# Designing a nanobody against a Psychrobacter surface-adhesin E family protein

The target is a surface-adhesin E family protein from Psychrobacter, possibly just one domain of it.

Target sequence: MKKLAILAVAGLMSVTASAKNWALISQTSKADFYIDLDSIDFSGRYPQAFIKYAYNQVRMPAADGIKFNEAVVLHQFDCKSRPMRLKSLSVLYKLNGVVAYHVSSPDDWIIYYLGTASEDITKFICSY

The site spans a strand (Ala23 to Ile25), helical residues (Leu37, Asp38, Phe124) and loops (Ile40 to Ser43, Ser127, Tyr128). The binder is a 120-residue nanobody with three binding loops, CDR1 to CDR3.

Starting binder sequence: QVQLQESGGGLVQAGGSLRLSCAASGSTSRIINIDWDRQAPGKQRELVATILKNGITNYADSVKGRFTISRDNAKNTVYLQMNSLKPEDTAVYYCNAYSISDSGRVVRYWGQGTQVTVSS

Co-folded model of the target and the binder:
Amino acid sequence: MKKLAILAVAGLMSVTASAKNWALISQTSKADFYIDLDSIDFSGRYPQAFIKYAYNQVRMPAADGIKFNEAVVLHQFDCKSRPMRLKSLSVLYKLNGVVAYHVSSPDDWIIYYLGTASEDITKFICSY
Amino acid sequence: QVQLQESGGGLVQAGGSLRLSCAASGSTSRIINIDWDRQAPGKQRELVATILKNGITNYADSVKGRFTISRDNAKNTVYLQMNSLKPEDTAVYYCNAYSISDSGRVVRYWGQGTQVTVSS
């Protein structure tokens, strides 16, 4: 009884917060891309935000047996470089909402390709 | 310092239509998006629709195909066209905006809300 009441309150707050935070910002034939609007942060040297990659089919990283259809990526953006560039600070891979795999080490800066979701996302962040 | 003013609420029969307006004023250049949320009595507030500065729109599943969010940049006004209204759409509708503060963090500004009542 007491645990059910506590879980019900926590569940309601969690569901409300999750539903509010993600906005579609780009789409490709392979995936929908959402930005966590609450995560947008310009206070540091590089702007950053969480981006959710929602794939239309299950994918595998290089490691055998690891499957995912969603990735939540903390991106940083270099809006001052020409061309502009982005990198991943961390990636949380999920399969049907369940965490499958986590990369916590930053990648290198990459230059986005024209006509990609990375272009849409980088230009959105860097338009401020 | 963003101010939001909603209008267009009222009483409407099921199957009818309403158009809500959200007029934005103040420091509008730093707005990231404008949302319509709604809250029915005894329920949690829920996102209905959003429009990002770049024009991309998002909708809750419960309103897809019935509601349309749009923007008139000349008037700094966002609209919610609500068609095929159902009693379940009865709620106070709130306009809100995310804006980038001087510190670089986002801050949310809310309108006062407008009542929509859909009768059977």
């Amino acid at each position: 009884m007491k645990k059910l009441a506590i879980l019900a309150v926590a569940g309601l707050m969690s569901v409300t917060a999750s539903a509010k935070n993600w906005a579609l910002i780009s789409q490709t034939s392979k995936a929908d891309f959402y930005i966590d609007l609450d995560s947008i942060d310009f206070s540091g040297r590089y702007p950053q935000a969480f981006i959710k990659y929602a794939y239309n089919q299950v994918r595998m990283p290089a490691a055998d047996g690891i499957k995912f259809n969603e990735a939540v990526v903390l991106h940083q953006f270099d809006c001052k470089s020409r061309p502009m560039r982005l990198k991943s600070l961390s990636v949380l891979y999920k399969l049907n909402g369940v965490v499958a795999y986590h990369v916590s080490s930053p990648d290198d800066w990459i230059i986005y390709y024209l006509g990609t979701a990375s272009e849409d996302i980088t230009k959105f962040i860097c338009s401020y | 310092q963003v101010q939001l003013q909603e209008s267009g609420g009222g009483l409407v029969q099921a199957g009818g239509s309403l158009r809500l307006s959200c007029a934005a004023s103040g420091s509008t250049s730093r707005i990231i998006n404008i949302d319509w949320d709604r809250q029915a009595p005894g329920k949690q507030r829920e996102l209905v629709a959003t429009i990002l500065k770049n024009g991309i729109t998002n909708y809750a599943d419960s309103v897809k195909g019935r509601f349309t969010i749009s923007r008139d940049n000349a008037k700094n006004t966002v609209y919610l066209q609500m068609n095929s209204l159902k009693p379940e759409d009865t709620a106070v509708y709130y306009c809100n905006a995310y804006s980038i503060s001087d510190s670089g963090r986002v801050v949310r500004y809310w309108g006062q809300g407008t009542q929509v009542t859909v009768s059977s």

Numbering is sequential along each chain rather than following an antibody scheme. All structures and binding outcomes here are computed, not measured. Each step makes substitutions in the current lead, initially the starting binder, and is compared with it.

## Step 1: Leu52Asn and Asn58Tyr

How does CDR2 respond to a polar residue at 52 and an aromatic one at 58?

Prediction: Computed binding drops sharply, and no reliable pose emerges. Leu52 had packed against target Ile25, Leu37 and Phe124, while Asn58 lay against Ala23 and Leu24, hydrogen-bonding to the Leu24 backbone. Asparagine probably suits the greasy patch poorly, though either substitution could be responsible.

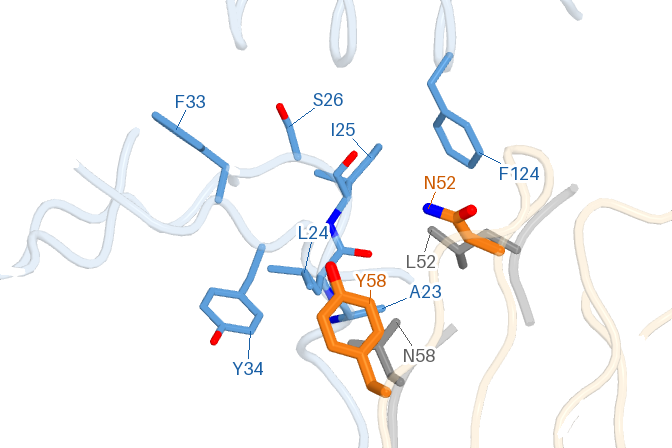
Leu52Asn and Asn58Tyr overlaid on the earlier pose near target Leu24, Ile25 and Phe124, with old side chains gray, new ones orange and target residues blue. Dashes in these pictures mark polar contacts in a single prediction; the discussion ignores those that don't recur across predictions.

## Step 2: Asn58Gln

What does lengthening this CDR2 amide do?

Prediction: Computed binding stays about level, and the lead is unchanged. Glutamine keeps the hydrogen bond to the target's Leu24 backbone but loses the packing on Ala23 and Leu24, suggesting that the bond matters more.

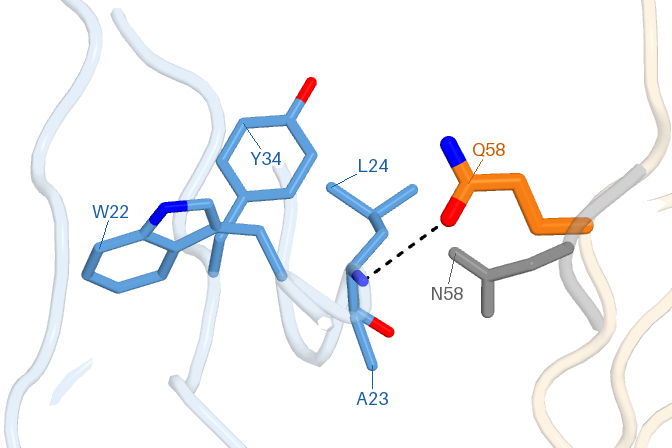
Asn58Gln beside target Ala23 and Leu24.

## Step 3: Ile32Ala

What follows from shortening this CDR1 side chain?

Prediction: The variant is predicted to bind far more weakly, with no dependable pose. Ile32 had nestled against target Ile40, Phe124 and Tyr128. Alanine's methyl group is probably too small to fill that hydrophobic space.

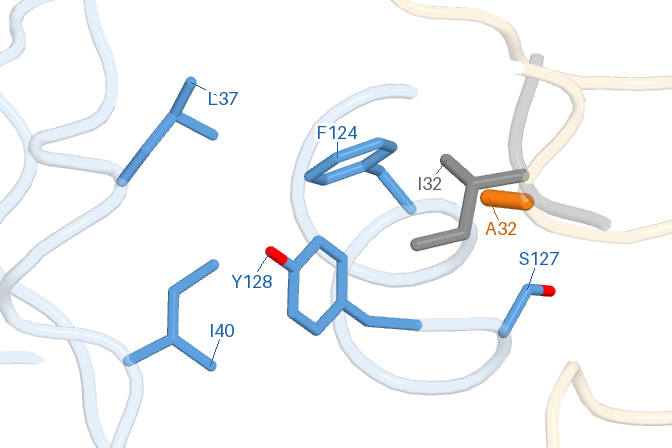
Ile32Ala among target Ile40, Phe124 and Tyr128.

## Step 4: Asn33Ser and Ser99His

How does a smaller residue in CDR1 fare alongside a larger one in CDR3?

Prediction: The pair comes out ahead in the prediction and becomes the current lead. Ser33 only grazes target Leu37, where asparagine packed, and position 99 has no lasting contact before or after. Binder Tyr98 gains packing on target Asn21 but loses its hydrogen bond to Asp38. These contacts do not clearly explain the gain.

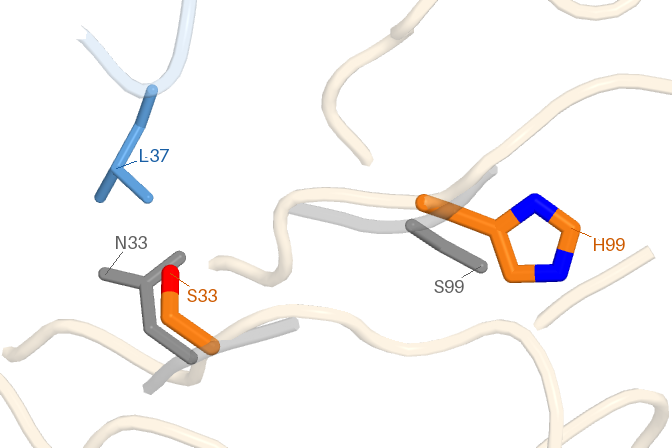
Asn33Ser and Ser99His, with target Leu37.

## Step 5: Asp35Asn

What happens when this CDR1 residue loses its charge?

Prediction: Computed binding goes up, and Asn35 joins the lead. Its faint contact moves from target Asn21 to Leu37, and binder Tyr98 regains its hydrogen bond to Asp38. A neutral amide may sit more comfortably than a carboxylate near this partly hydrophobic, partly acidic surface.

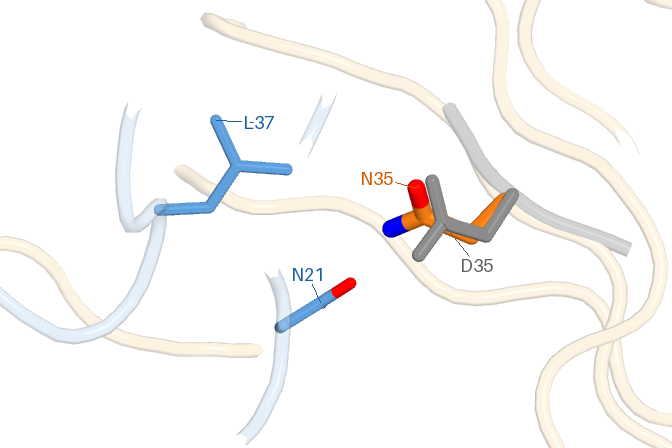
Asp35Asn near target Asn21 and Leu37.

## Step 6: Ile31Val, Ser33Ile and Ile56Val

What comes of redistributing branched side chains across CDR1 and CDR2?

Prediction: This design is predicted to bind more weakly. Ile33 packs on target Leu37 and Phe124, but binder Leu52 loses Leu37 and Ile32 loses Phe124, so the newcomer may displace its neighbors. Position 31 also loses its backbone hydrogen bond to target Tyr128, and Val56 only brushes Ile25, where isoleucine packed.

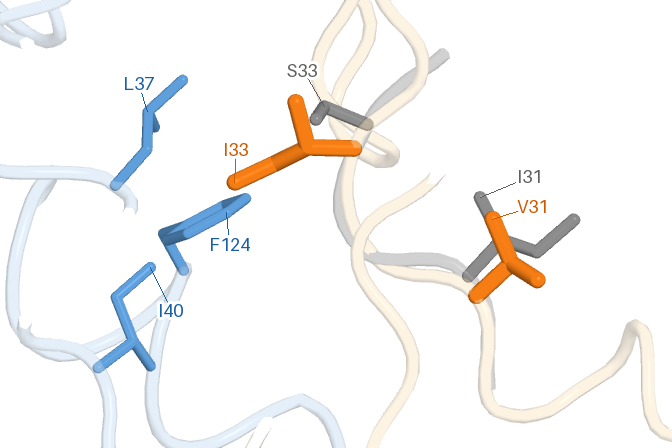
Ser33Ile and Ile31Val, with target Leu37, Ile40 and Phe124.

## Step 7: Ile32Asp and Asn54Trp

How does an acid in CDR1 combine with a large ring in CDR2?

Prediction: The variant falls far behind in the prediction and has no trustworthy pose. Both original residues packed on target Phe124. Burying a charge in Ile32's hydrophobic seat is probably costly, and tryptophan's separate effect is unknown.

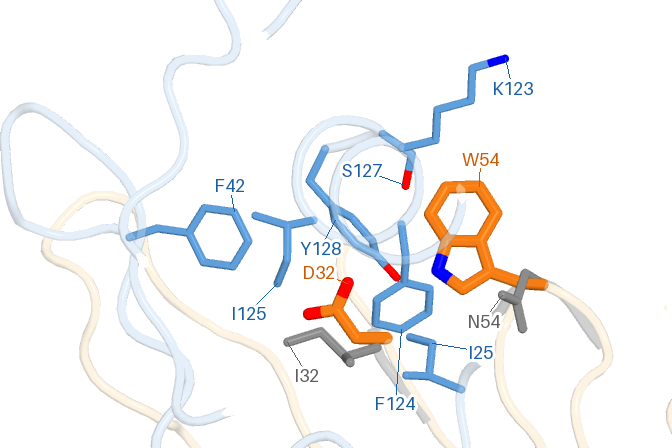
Ile32Asp and Asn54Trp overlaid on the earlier pose near target Phe124 and Tyr128.

## Step 8: Leu52Trp and Asn58Leu

What does a bulkier, greasier CDR2 do?

Prediction: Computed binding goes down steeply, leaving the pose uncertain. Tryptophan may be too large for Leu52's place among target Ile25, Leu37 and Phe124. Leucine at 58 also lacks a side-chain group that could hydrogen-bond to the Leu24 backbone.

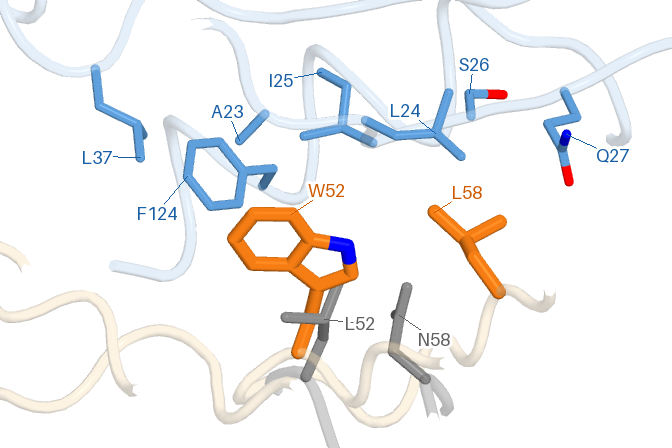
Leu52Trp and Asn58Leu near target Leu24, Ile25, Leu37 and Phe124.

## Step 9: Ile32Phe, Ser33Asn and Asn58Gly

What if CDR1 grows while CDR2 sheds a side chain?

Prediction: The design is predicted to bind much more weakly, in a shifted pose. Phe32 adds target Phe42 to its partners, Asn33 barely reaches Leu37, and Gly58 loses the Leu24 hydrogen bond. Binder Leu47 and Thr50 now meet target Leu37, while Leu52 leaves Ile25 and Leu37, and Lys53 leaves Tyr128. The new packing apparently cannot compensate.

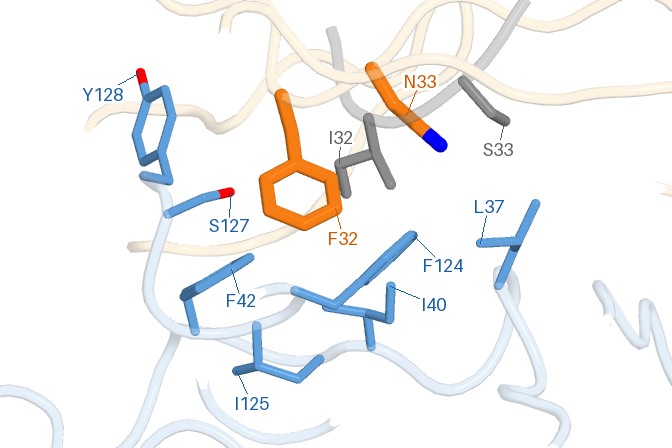
Ile32Phe and Ser33Asn near target Leu37, Ile40, Phe42 and Phe124.

## Step 10: Asn54Phe, Asn58Pro and Gly104Ile

How do nonpolar replacements in CDR2 and CDR3 fare?

Prediction: They finish far behind in the prediction, without a credible pose. Asn54 had packed on target Phe124, Asn58 had bonded to Leu24, and Gly104 had formed a backbone-to-backbone hydrogen bond with Phe42. Proline lacks the side-chain amide, and isoleucine may strain a backbone shape that glycine allows.

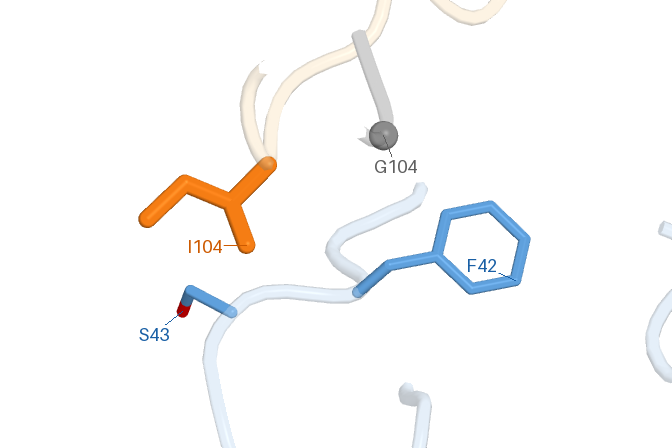
Gly104Ile beside target Phe42 and Ser43.

## Step 11: Ser29Tyr, Ile31Phe and Tyr98Arg

What do aromatic rings in CDR1 and a positive charge in CDR3 bring?

Prediction: The variant is predicted to bind more tightly and becomes the current lead. Arg98 keeps tyrosine's packing on target Leu37, gives up Asn21 and forms a salt bridge with Asp38. Phe31 retains the backbone hydrogen bond to Tyr128, while Tyr29 loses serine's faint contact there.

Binder Arg30 now packs on target Tyr128, and Lys53 packs on Phe124 and bonds to its backbone, although Ile32 loses Tyr128 and Leu52 loses Ile25. Charge pairing plausibly helps, but no substitution can take sole credit.

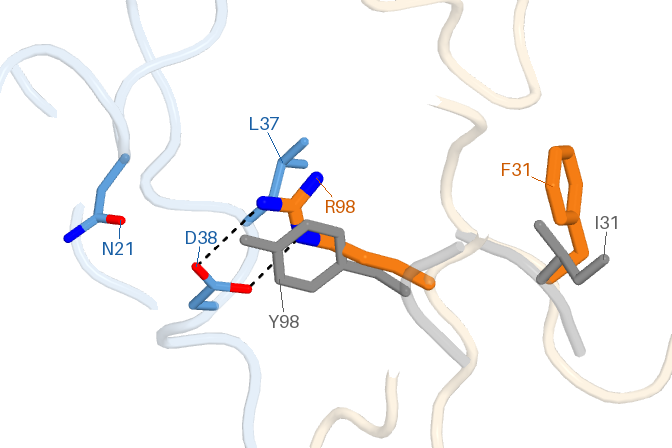
Tyr98Arg and Ile31Phe, with target Asn21, Leu37 and Asp38.

## Step 12: Leu52Glu and Asn54Pro

How does CDR2 take an acid and a proline?

Prediction: Computed binding plunges, and the pose is unresolved. Leu52 had rested on target Leu37 and Phe124, an unlikely home for a carboxylate. Proline may also distort the loop where Asn54 met Phe124.

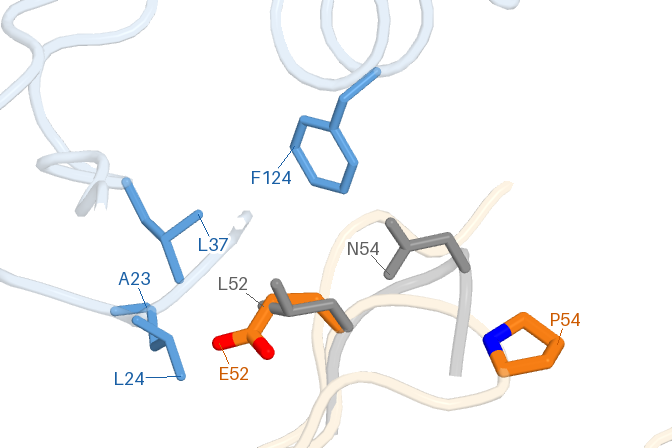
Leu52Glu and Asn54Pro overlaid on the earlier pose near target Leu37 and Phe124.

## Step 13: Phe31Ile and Ser33Asn

What happens when these CDR1 positions return to their starting residues?

Prediction: The reversion comes out behind in the prediction. Asn33 packs on target Leu37 again, and binder Ile32 and Leu52 recover Tyr128 and Ile25. However, position 31 loses its bond to Tyr128, Arg30 its packing there, and Lys53 its hold on Phe124. Phe31, Ser33 or both may help position these loops.

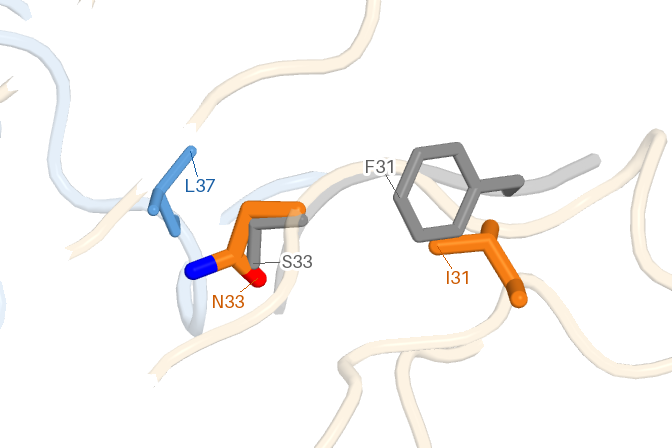
Phe31Ile and Ser33Asn, with target Leu37.

## Step 14: Ile32Val, Lys53Arg and Arg108Phe

What results from conservative swaps in CDR1 and CDR2 plus a ring in CDR3?

Prediction: Much weaker binding is predicted. Val32 still packs on target Ile40 and Phe124, and position 108 still only skims Asp38. Arg53 keeps the Phe124 backbone bond but loses lysine's packing on Phe124 and its hydrogen bonds to Ser127 and Tyr128. Binder Phe31 loses its Tyr128 bond too, suggesting a looser grip on the target's C-terminus.

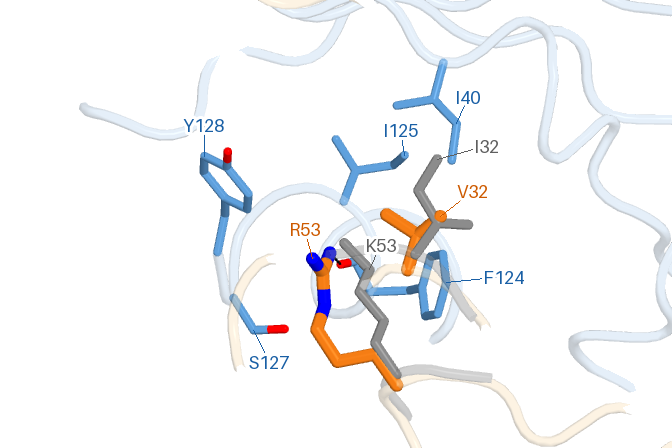
Lys53Arg and Ile32Val near target Ile40, Phe124, Ser127 and Tyr128, with the old binder overlaid on the new pose.

## Step 15: Arg30Ile and Arg105His

What is the effect of replacing arginines in CDR1 and CDR3?

Prediction: Computed binding goes down greatly. Arg105 had a salt bridge to target Asp41 and a hydrogen bond to Ser43, but the shorter, mostly neutral histidine hardly reaches either. Ile30 gives up most of arginine's contact with target Tyr128, and Phe31's bond there disappears. Either loop's losses could contribute.

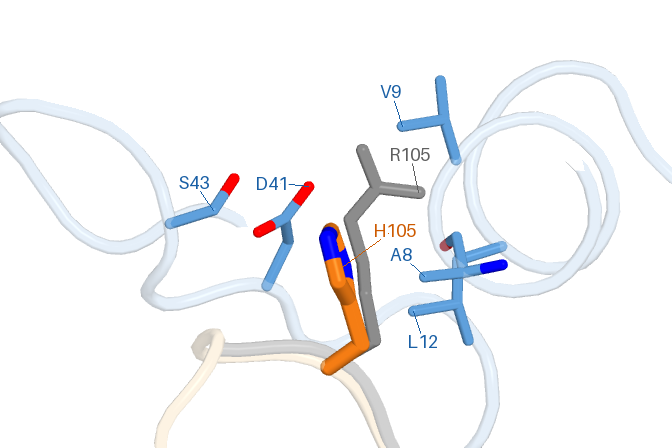
Arg105His near target Asp41 and Ser43, with the old binder overlaid on the new pose.

## Step 16: Leu52Pro

How does a proline alone fare at this CDR2 position?

Prediction: It is predicted to bind more weakly. Pro52 keeps target Phe124 but loses Leu37, and binder Ile32 slips off Phe124, though Ile56 gains Leu24. The compact ring seems to preserve only part of leucine's hydrophobic fit.

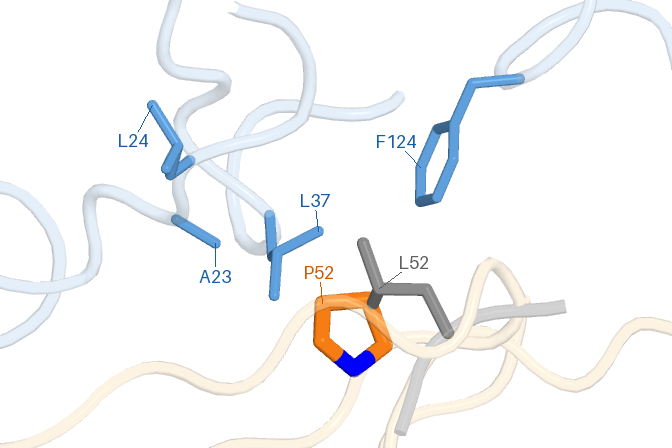
Leu52Pro near target Leu37 and Phe124.

## Step 17: Ser33Arg, Asn58Val and Val106Met

What follows from a substitution in each loop?

Prediction: The design lands far behind in the prediction, with no convincing pose. Arginine puts bulk and charge where Ser33 grazed target Leu37, and valine removes the amide beside Leu24. Methionine may alter Val106's fit on target Asp38 and Ile40. Their effects cannot be separated.

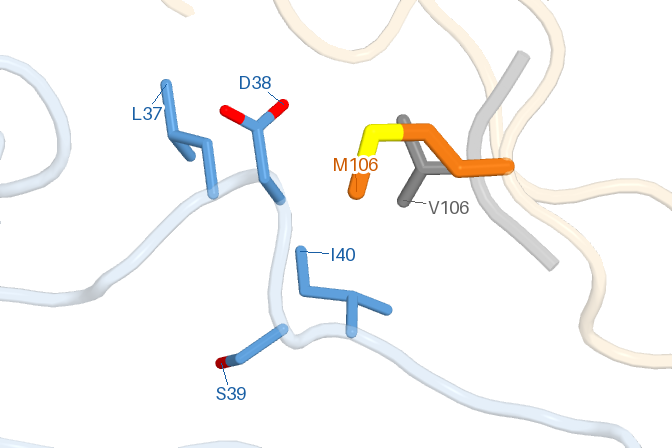
Val106Met overlaid on the earlier pose near target Asp38 and Ile40.

## Step 18: Arg108Pro

What does proline do toward the end of CDR3?

Prediction: Computed binding goes down. Arg108's marginal contact with target Asp38 vanishes. Farther away, binder Arg30 leaves target Tyr128 and Lys53 leaves Phe124, while Ile32 regains Tyr128. An indirect effect of loop shape or lost charge is plausible.

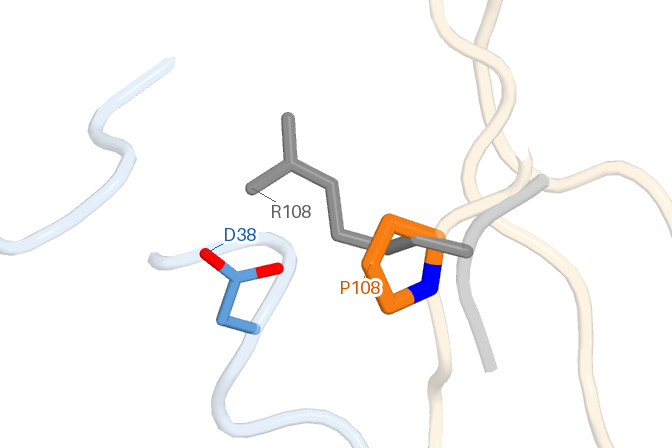
Arg108Pro near target Asp38.

## The final design and what the target favors

The best design overall comes from step 11 and carries Ser29Tyr, Ile31Phe, Asn33Ser, Asp35Asn, Tyr98Arg and Ser99His. It is predicted to bind far more tightly than the start, with a confidently modelled interface.

Final binder sequence: QVQLQESGGGLVQAGGSLRLSCAASGSTYRFISINWDRQAPGKQRELVATILKNGITNYADSVKGRFTISRDNAKNTVYLQMNSLKPEDTAVYYCNARHISDSGRVVRYWGQGTQVTVSS

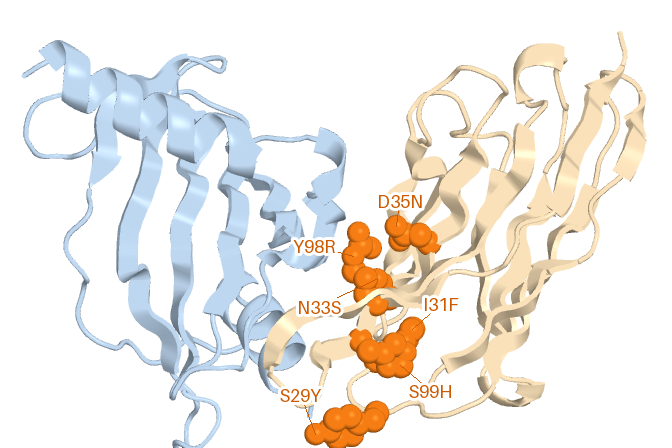
The whole final complex, with the target pale blue, the binder pale orange and side chains that differ from the start as orange spheres.

The predictions favor medium-sized aliphatic residues at the center: binder Ile32 on target Ile40 and Phe124, and Leu52 on Leu37 and Phe124. Binder Ile56, Ile100 and Val106 extend this packing. Nearby, the leading design has a small serine at 33 and a neutral asparagine at 35.

Around that center, they favor binder Arg98 and Arg105 opposite target Asp38 and Asp41, and an amide at 58 for the Leu24 backbone. Binder Gly104 pairs with the Phe42 backbone, while Arg30, Phe31 and Lys53 hold the region around Tyr128. Many of these preferences rest on combined substitutions and remain tentative.

The predictions most directly discourage alanine at 32, aspartate at 35 and proline at 52 or 108. Less certainly, they argue against charged or oversized side chains at 32 and 52, bulk at 33, and losing the polar contacts of 53, 58 and 105.